Shaping an antibody against a clostridial helix-turn-helix regulator

A lysine sits in a loop directly after two consecutive phenylalanines in the target, a helix-turn-helix transcriptional regulator from Clostridium. Its long, positively charged side chain offers both a greasy stem and a polar tip. The binder was an antibody Fv, and its mutations were tested against the best design so far, called the working design. Nothing was measured: the structures were predicted, and each outcome came from comparing modelled interfaces.

Target sequence: MFSNLKTLRIDNSISVDQMKDLLGLKTKAAYYKKESGSVKFTLHEAKKISDFFKLSIEQIFFDSHVPNKNYNTII

Starting antibody: VH: EVKLLESGGGLVQPGGSLKLSCAASGFSFRFYWMNWVRQAPGKGLEWIGEIDATGTTINYTPSLKDKFIISRDNAKNTLYLQMIKVRSEDTALYYCVRLLNYIIGLQSWGQGTLVTVSA VL: QAVVTQESALTTSPGETVTLTCRSSTGAVTDGHYANWVQEKPDHLFTGLIGGTSYRTPGVPARFSGSLIGDKAALTITGAQTEDEAIYFCALLYSNTWVFGGGTKLTVL

Heavy- and light-chain residues carry the prefixes H: and L:, and target residues carry none. Numbering runs sequentially along each chain and follows no antibody scheme.

The first design combined H:R30Y in CDR-H1 with H:L100D in CDR-H3. The starting antibody could not be placed reliably on the target, so neither old residue had known contacts. Predicted binding was weaker. The placement remained uncertain, leaving no structural explanation for the cost of removing one charge and adding another.

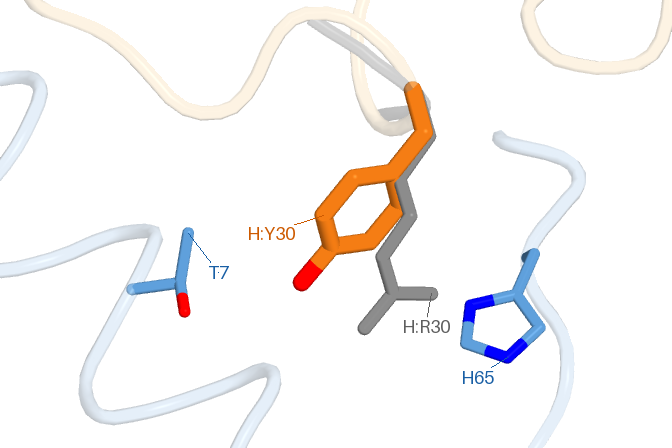
H:R30Y near T7 and H65 of the target, with the old binder laid onto the new pose, the old side chain gray, the new one orange and target residues blue. Throughout, dashed lines are the polar contacts of just the one model drawn; the text counts only contacts that most of the models share.

H:F31I and H:Q107L put aliphatic side chains into CDR-H1 and CDR-H3, again at positions with no established partners. The calculation disfavored the pair. No dependable pose emerged to show why, and the starting antibody remained the working design.

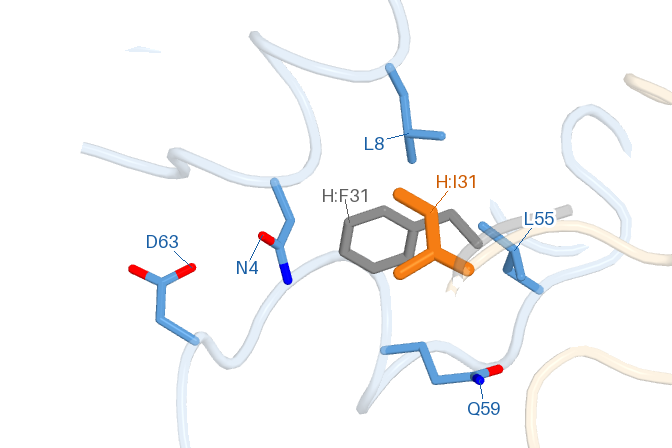
H:F31I with target residues N4, L8, L55, Q59 and D63.

H:Y102I and H:I104S reduced two CDR-H3 side chains whose contacts were likewise unknown. Predicted binding was stronger, and this became the working design. A defined pose appeared, in which H:I102 packed against F52 and K54 and formed a backbone-to-backbone hydrogen bond with F52, while H:S104 made no lasting contact. A slimmer loop may have approached F52 more easily, although either mutation could have been responsible.

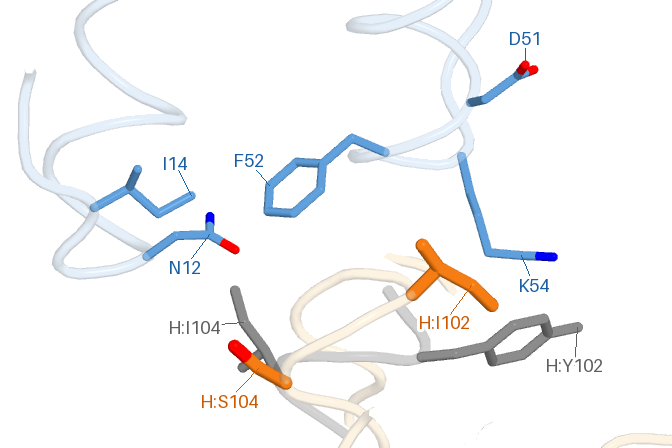
H:Y102I and H:I104S with target residues N12, I14, D51, F52 and K54.

H:L100F and H:N101H enlarged two neighboring residues in the same loop. The leucine had rested on N12, while the asparagine had hydrogen-bonded to N12 and packed against F52 and F53. Predicted binding was much weaker, and the pose became uncertain. Two rings may have been too bulky for a spot that a small amide had fitted.

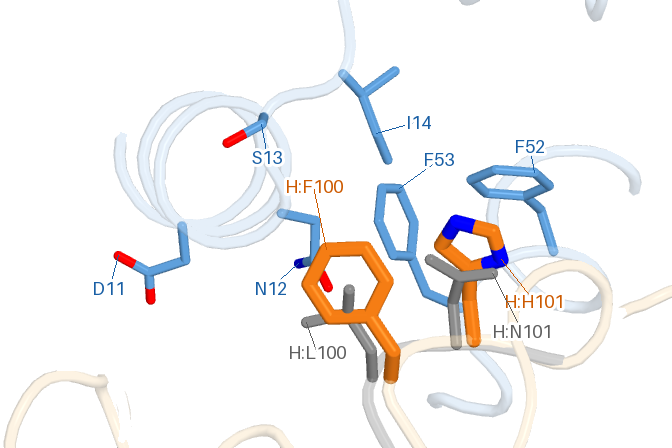
H:L100F and H:N101H with target residues N12, S13, F52 and F53.

Next came H:A53V in CDR-H2, where alanine only grazed L55 and Q59, and H:I103P in CDR-H3, where isoleucine lay against F52. The calculation strongly disfavored this design and gave it no reliable placement. Proline restricts the backbone and could have distorted the loop beside the hydrogen bond to F52, though crowding by the valine was also possible.

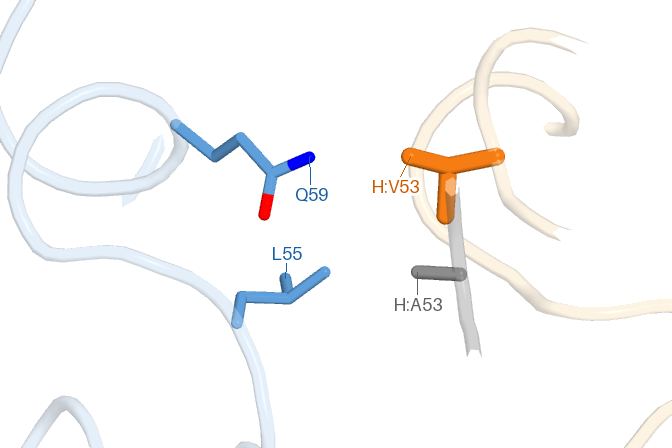
H:A53V with target residues L55 and Q59.

H:Y32T and H:L99V shortened residues in CDR-H1 and CDR-H3. The tyrosine had packed against L8 and D11 and hydrogen-bonded to D11 and N12, and the leucine had leaned on K54. The result was weaker predicted binding, without a settled pose. The short, branched replacements plausibly failed to reach their partners.

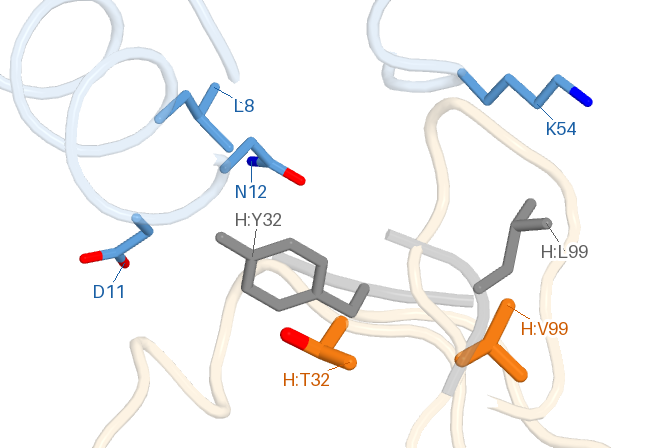
H:Y32T and H:L99V with target residues L8, D11, N12 and K54.

H:Y32E replaced the same tyrosine, alongside L:Y55T in CDR-L2, where the old ring merely brushed Q18. This pair was disfavored by the calculation, and its contacts could not be assigned. Glutamate would have removed the ring from L8 and brought a negative charge near D11, a likely penalty that could not be separated from the light-chain change.

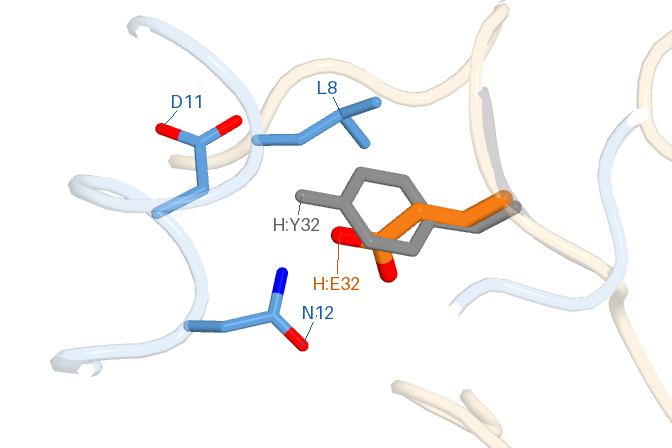
H:Y32E laid onto the earlier design's pose, with target residues L8, D11 and N12.

H:Y32F removed the hydroxyl from the tyrosine beside L8, D11 and N12, while H:I102F put a ring in place of the isoleucine touching F52 and K54. Predicted binding fell sharply, and the defined pose was lost. Since the starting antibody had also carried a ring at H:102 and lacked a clear pose, bulk there was a reasonable suspect.

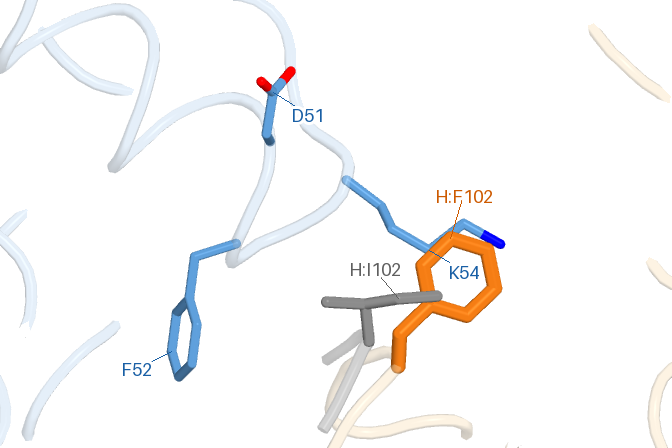
H:I102F with target residues D51, F52 and K54.

H:W33Q replaced a CDR-H1 tryptophan that packed against K54 and hydrogen-bonded to its backbone. It was paired with H:N101Y, at the asparagine touching N12, F52 and F53. The calculation was heavily against the design, and no trustworthy pose remained. Glutamine lacks the broad face of the indole, and tyrosine was probably too large to reproduce the asparagine's hydrogen bond.

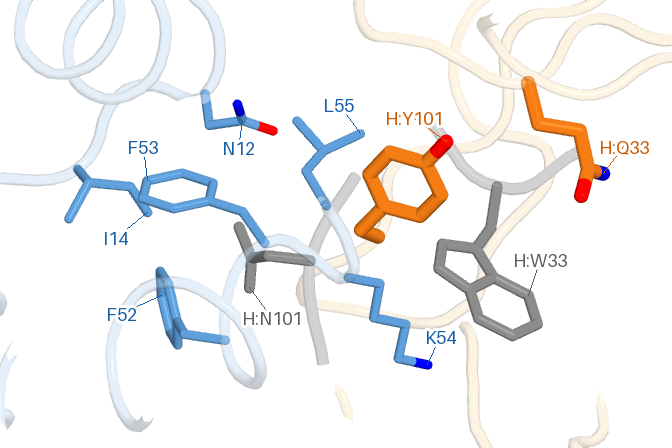
H:W33Q and H:N101Y with target residues N12, F52, F53 and K54.

H:F31N and H:W33D made CDR-H1 more polar, replacing the phenylalanine that covered N4, L8 and L55 and the tryptophan on K54. Much weaker binding was predicted, with an uncertain placement. Although aspartate can pair with lysine, any such attraction apparently did not make up for the loss of two large nonpolar surfaces.

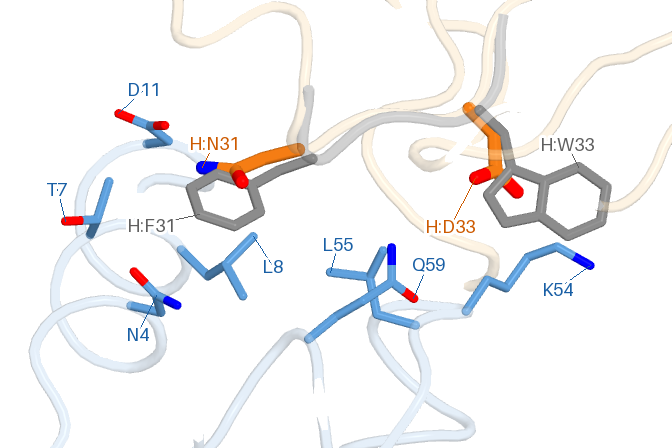
H:F31N and H:W33D laid onto the earlier design's pose, with target residues N4, L8, K54 and L55.

H:Y32T and H:N101Y were then combined, altering both residues that hydrogen-bonded to N12. The combination was strongly disfavored by the calculation and had no dependable pose. N12 may have been left without either partner, on top of the likely loss of packing against L8 and D11.

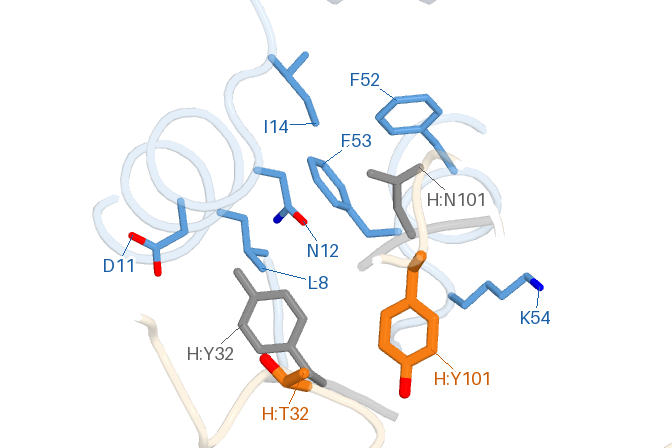
H:Y32T and H:N101Y with target residues L8, D11, N12, F52 and F53.

The same two partners of N12 were changed by H:Y32K and H:N101V. Predicted binding was far weaker, and the antibody again could not be placed. A positive charge offered near D11 did not rescue the design. Valine is close to asparagine in size but has no polar group, which hinted that compactness alone was insufficient at H:101.

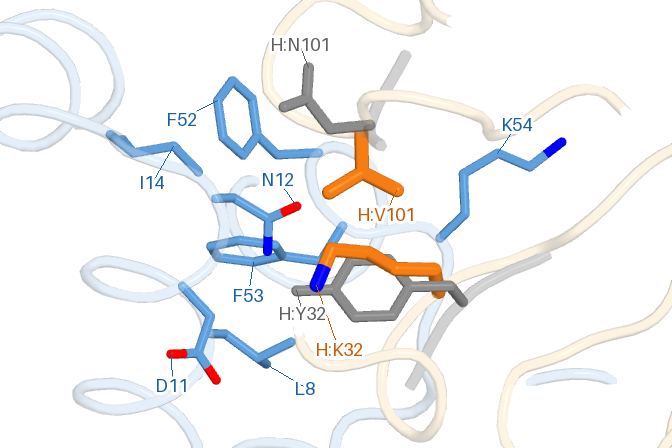
H:Y32K and H:N101V with target residues L8, D11, N12, F52 and F53.

Another design paired H:Y32F, at the tyrosine contacting L8, D11 and N12, with H:L99Y, at the leucine on K54. Predicted binding was much stronger, and both mutations entered the working design. H:F32 packed against D11 and N12 without the old hydrogen bonds, and H:Y99 lay against K54. Elsewhere, H:S28 gained side-chain and backbone hydrogen bonds to D11, H:E50 formed a salt bridge with K54, and H:I102 lost touch with that lysine. The new ring may have helped hold K54 toward the glutamate, although neither mutation was tested alone. The hydroxyl at H:32 was evidently dispensable here, which cast more suspicion on H:I102F in the earlier pairing.

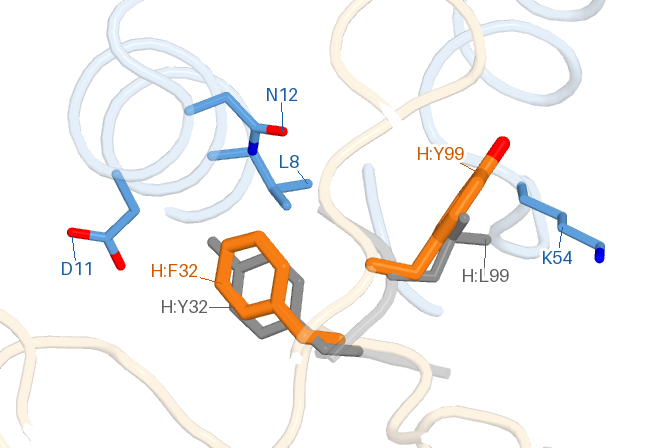
H:Y32F and H:L99Y with target residues L8, D11, N12 and K54.

On this background, H:L100M and H:N101L replaced the leucine against N12 and the asparagine that bonded to N12 beside F52 and F53. The calculation disfavored them by a wide margin, and the pose was no longer clear. Leucine resembles asparagine in shape but cannot make its side-chain hydrogen bond, a plausible cause, though the flexible methionine may have contributed.

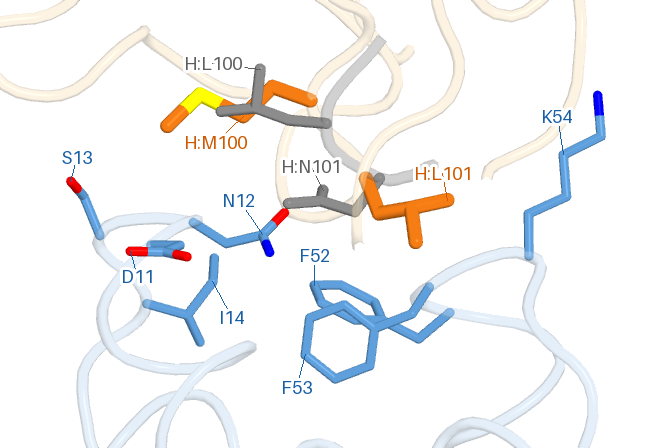
H:L100M and H:N101L laid onto the earlier design's pose, with target residues N12, F52 and F53.

H:F31L and H:I102V trimmed two nonpolar residues. The phenylalanine had been touching N4, T7, L8 and L55, and the isoleucine had packed against F52 and shared a backbone hydrogen bond with it. The calculation favored this design, which became the working design. H:L31 packed against T7, L8 and Q59, H:V102 kept both interactions with F52, and H:R30 gained a hydrogen bond to N4. The smaller leucine may have opened access to N4, but the benefit could not be assigned to one mutation.

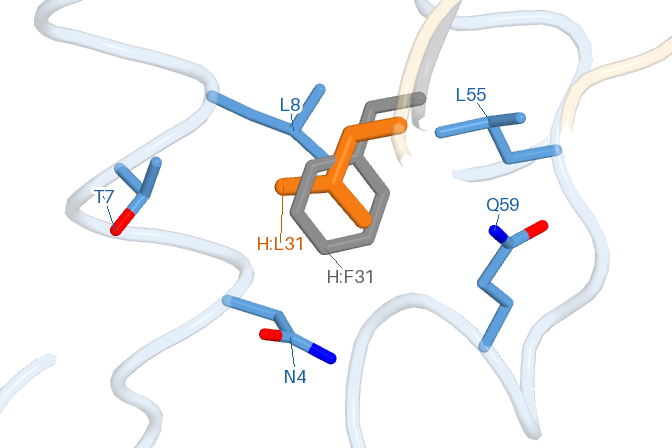
H:F31L with target residues N4, T7, L8, L55 and Q59.

H:F27I changed a CDR-H1 ring that rested on D11, and H:N101F changed the asparagine contacting N12, F52 and F53. Predicted binding dropped steeply, leaving no reliable pose. Offering a ring to the two target phenylalanines seemingly did not replace the bond to N12, although the loss of packing on D11 could also have mattered.

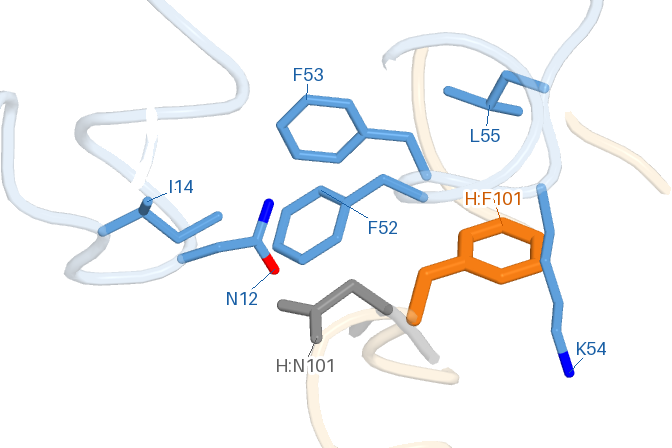
H:N101F with target residues N12, I14, F52 and F53.

H:R30W replaced an arginine that hydrogen-bonded to N4 and, through its backbone, to Q59, while H:W33M replaced the tryptophan on K54. This design was strongly disfavored by the calculation, though it kept a pose. H:W30 only skimmed N4, H:M33 had no stable contact, and the salt bridge from H:E50 to K54 disappeared. H:V102 now touched K54, apparently too little to compensate. The indole at H:33 may therefore have helped position the lysine for its other partners.

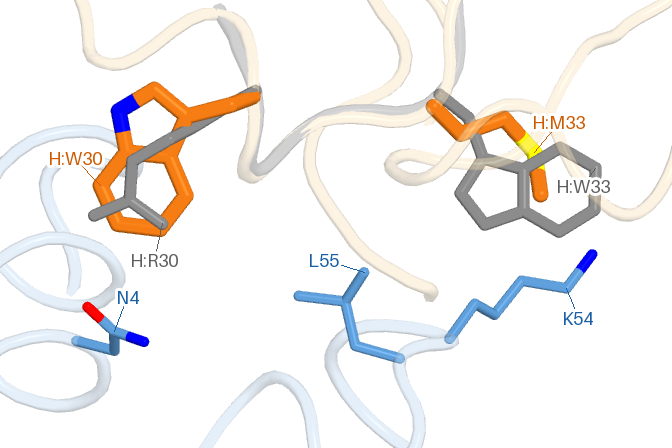
H:R30W and H:W33M with target residues N4, K54 and L55.

H:Y99L restored the original leucine in place of the tyrosine on K54, and H:L100I moved the branch point of the side chain on N12. Predicted binding was much weaker, and the placement became uncertain. This fitted a useful role for the ring at H:99, but leucine there had supported a pose before, so the isoleucine may have shared the blame.

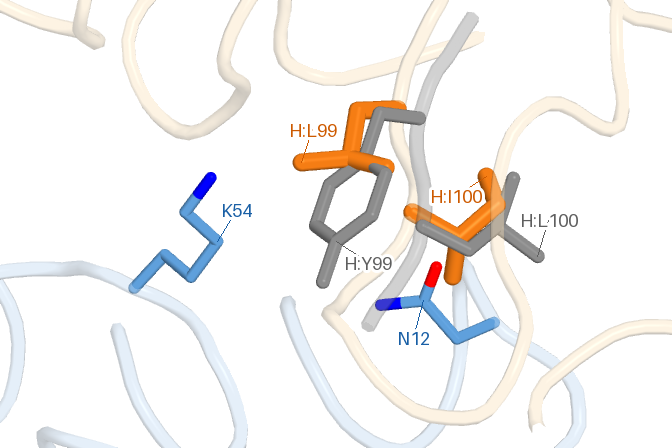
H:Y99L and H:L100I with target residues N12 and K54.

The best design overall carried H:F31L, H:Y32F, H:L99Y, H:Y102V and H:I104S. Its predicted binding was much stronger than that of the starting antibody, and its interface was modelled with confidence.

Final antibody: VH: EVKLLESGGGLVQPGGSLKLSCAASGFSFRLFWMNWVRQAPGKGLEWIGEIDATGTTINYTPSLKDKFIISRDNAKNTLYLQMIKVRSEDTALYYCVRYLNVISGLQSWGQGTLVTVSA VL: QAVVTQESALTTSPGETVTLTCRSSTGAVTDGHYANWVQEKPDHLFTGLIGGTSYRTPGVPARFSGSLIGDKAALTITGAQTEDEAIYFCALLYSNTWVFGGGTKLTVL

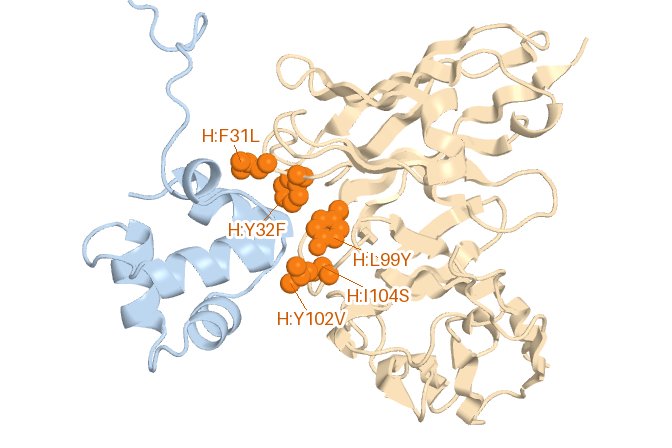
The whole final complex, with the target pale blue, the binder pale orange and side chains that differ from the start as orange spheres.

The predictions favored an interface carried mainly by CDR-H1 and CDR-H3, with the light chain adding a hydrogen bond from L:Y55 to Q18. K54 was best served by rings at H:33 and H:99 and a negative charge at H:50. N12 suited leucine at H:100 and the small amide of H:N101, which also packed against F52 and F53. F52 took aliphatic side chains at H:102 and H:103 and a backbone hydrogen bond from H:102. Along the helix bearing N4, T7, L8 and D11, the preferred arrangement was nonpolar packing from H:F27, H:L31 and H:F32, with hydrogen bonds from H:S28 and H:R30.

The calculations argued most consistently against replacing H:N101, H:W33 or H:L100, or giving up the ring at H:32. They also disfavored designs with a ring at H:102 or proline at H:103. Because all mutations came in pairs, these preferences remained inferences, firmest where different pairings pointed the same way.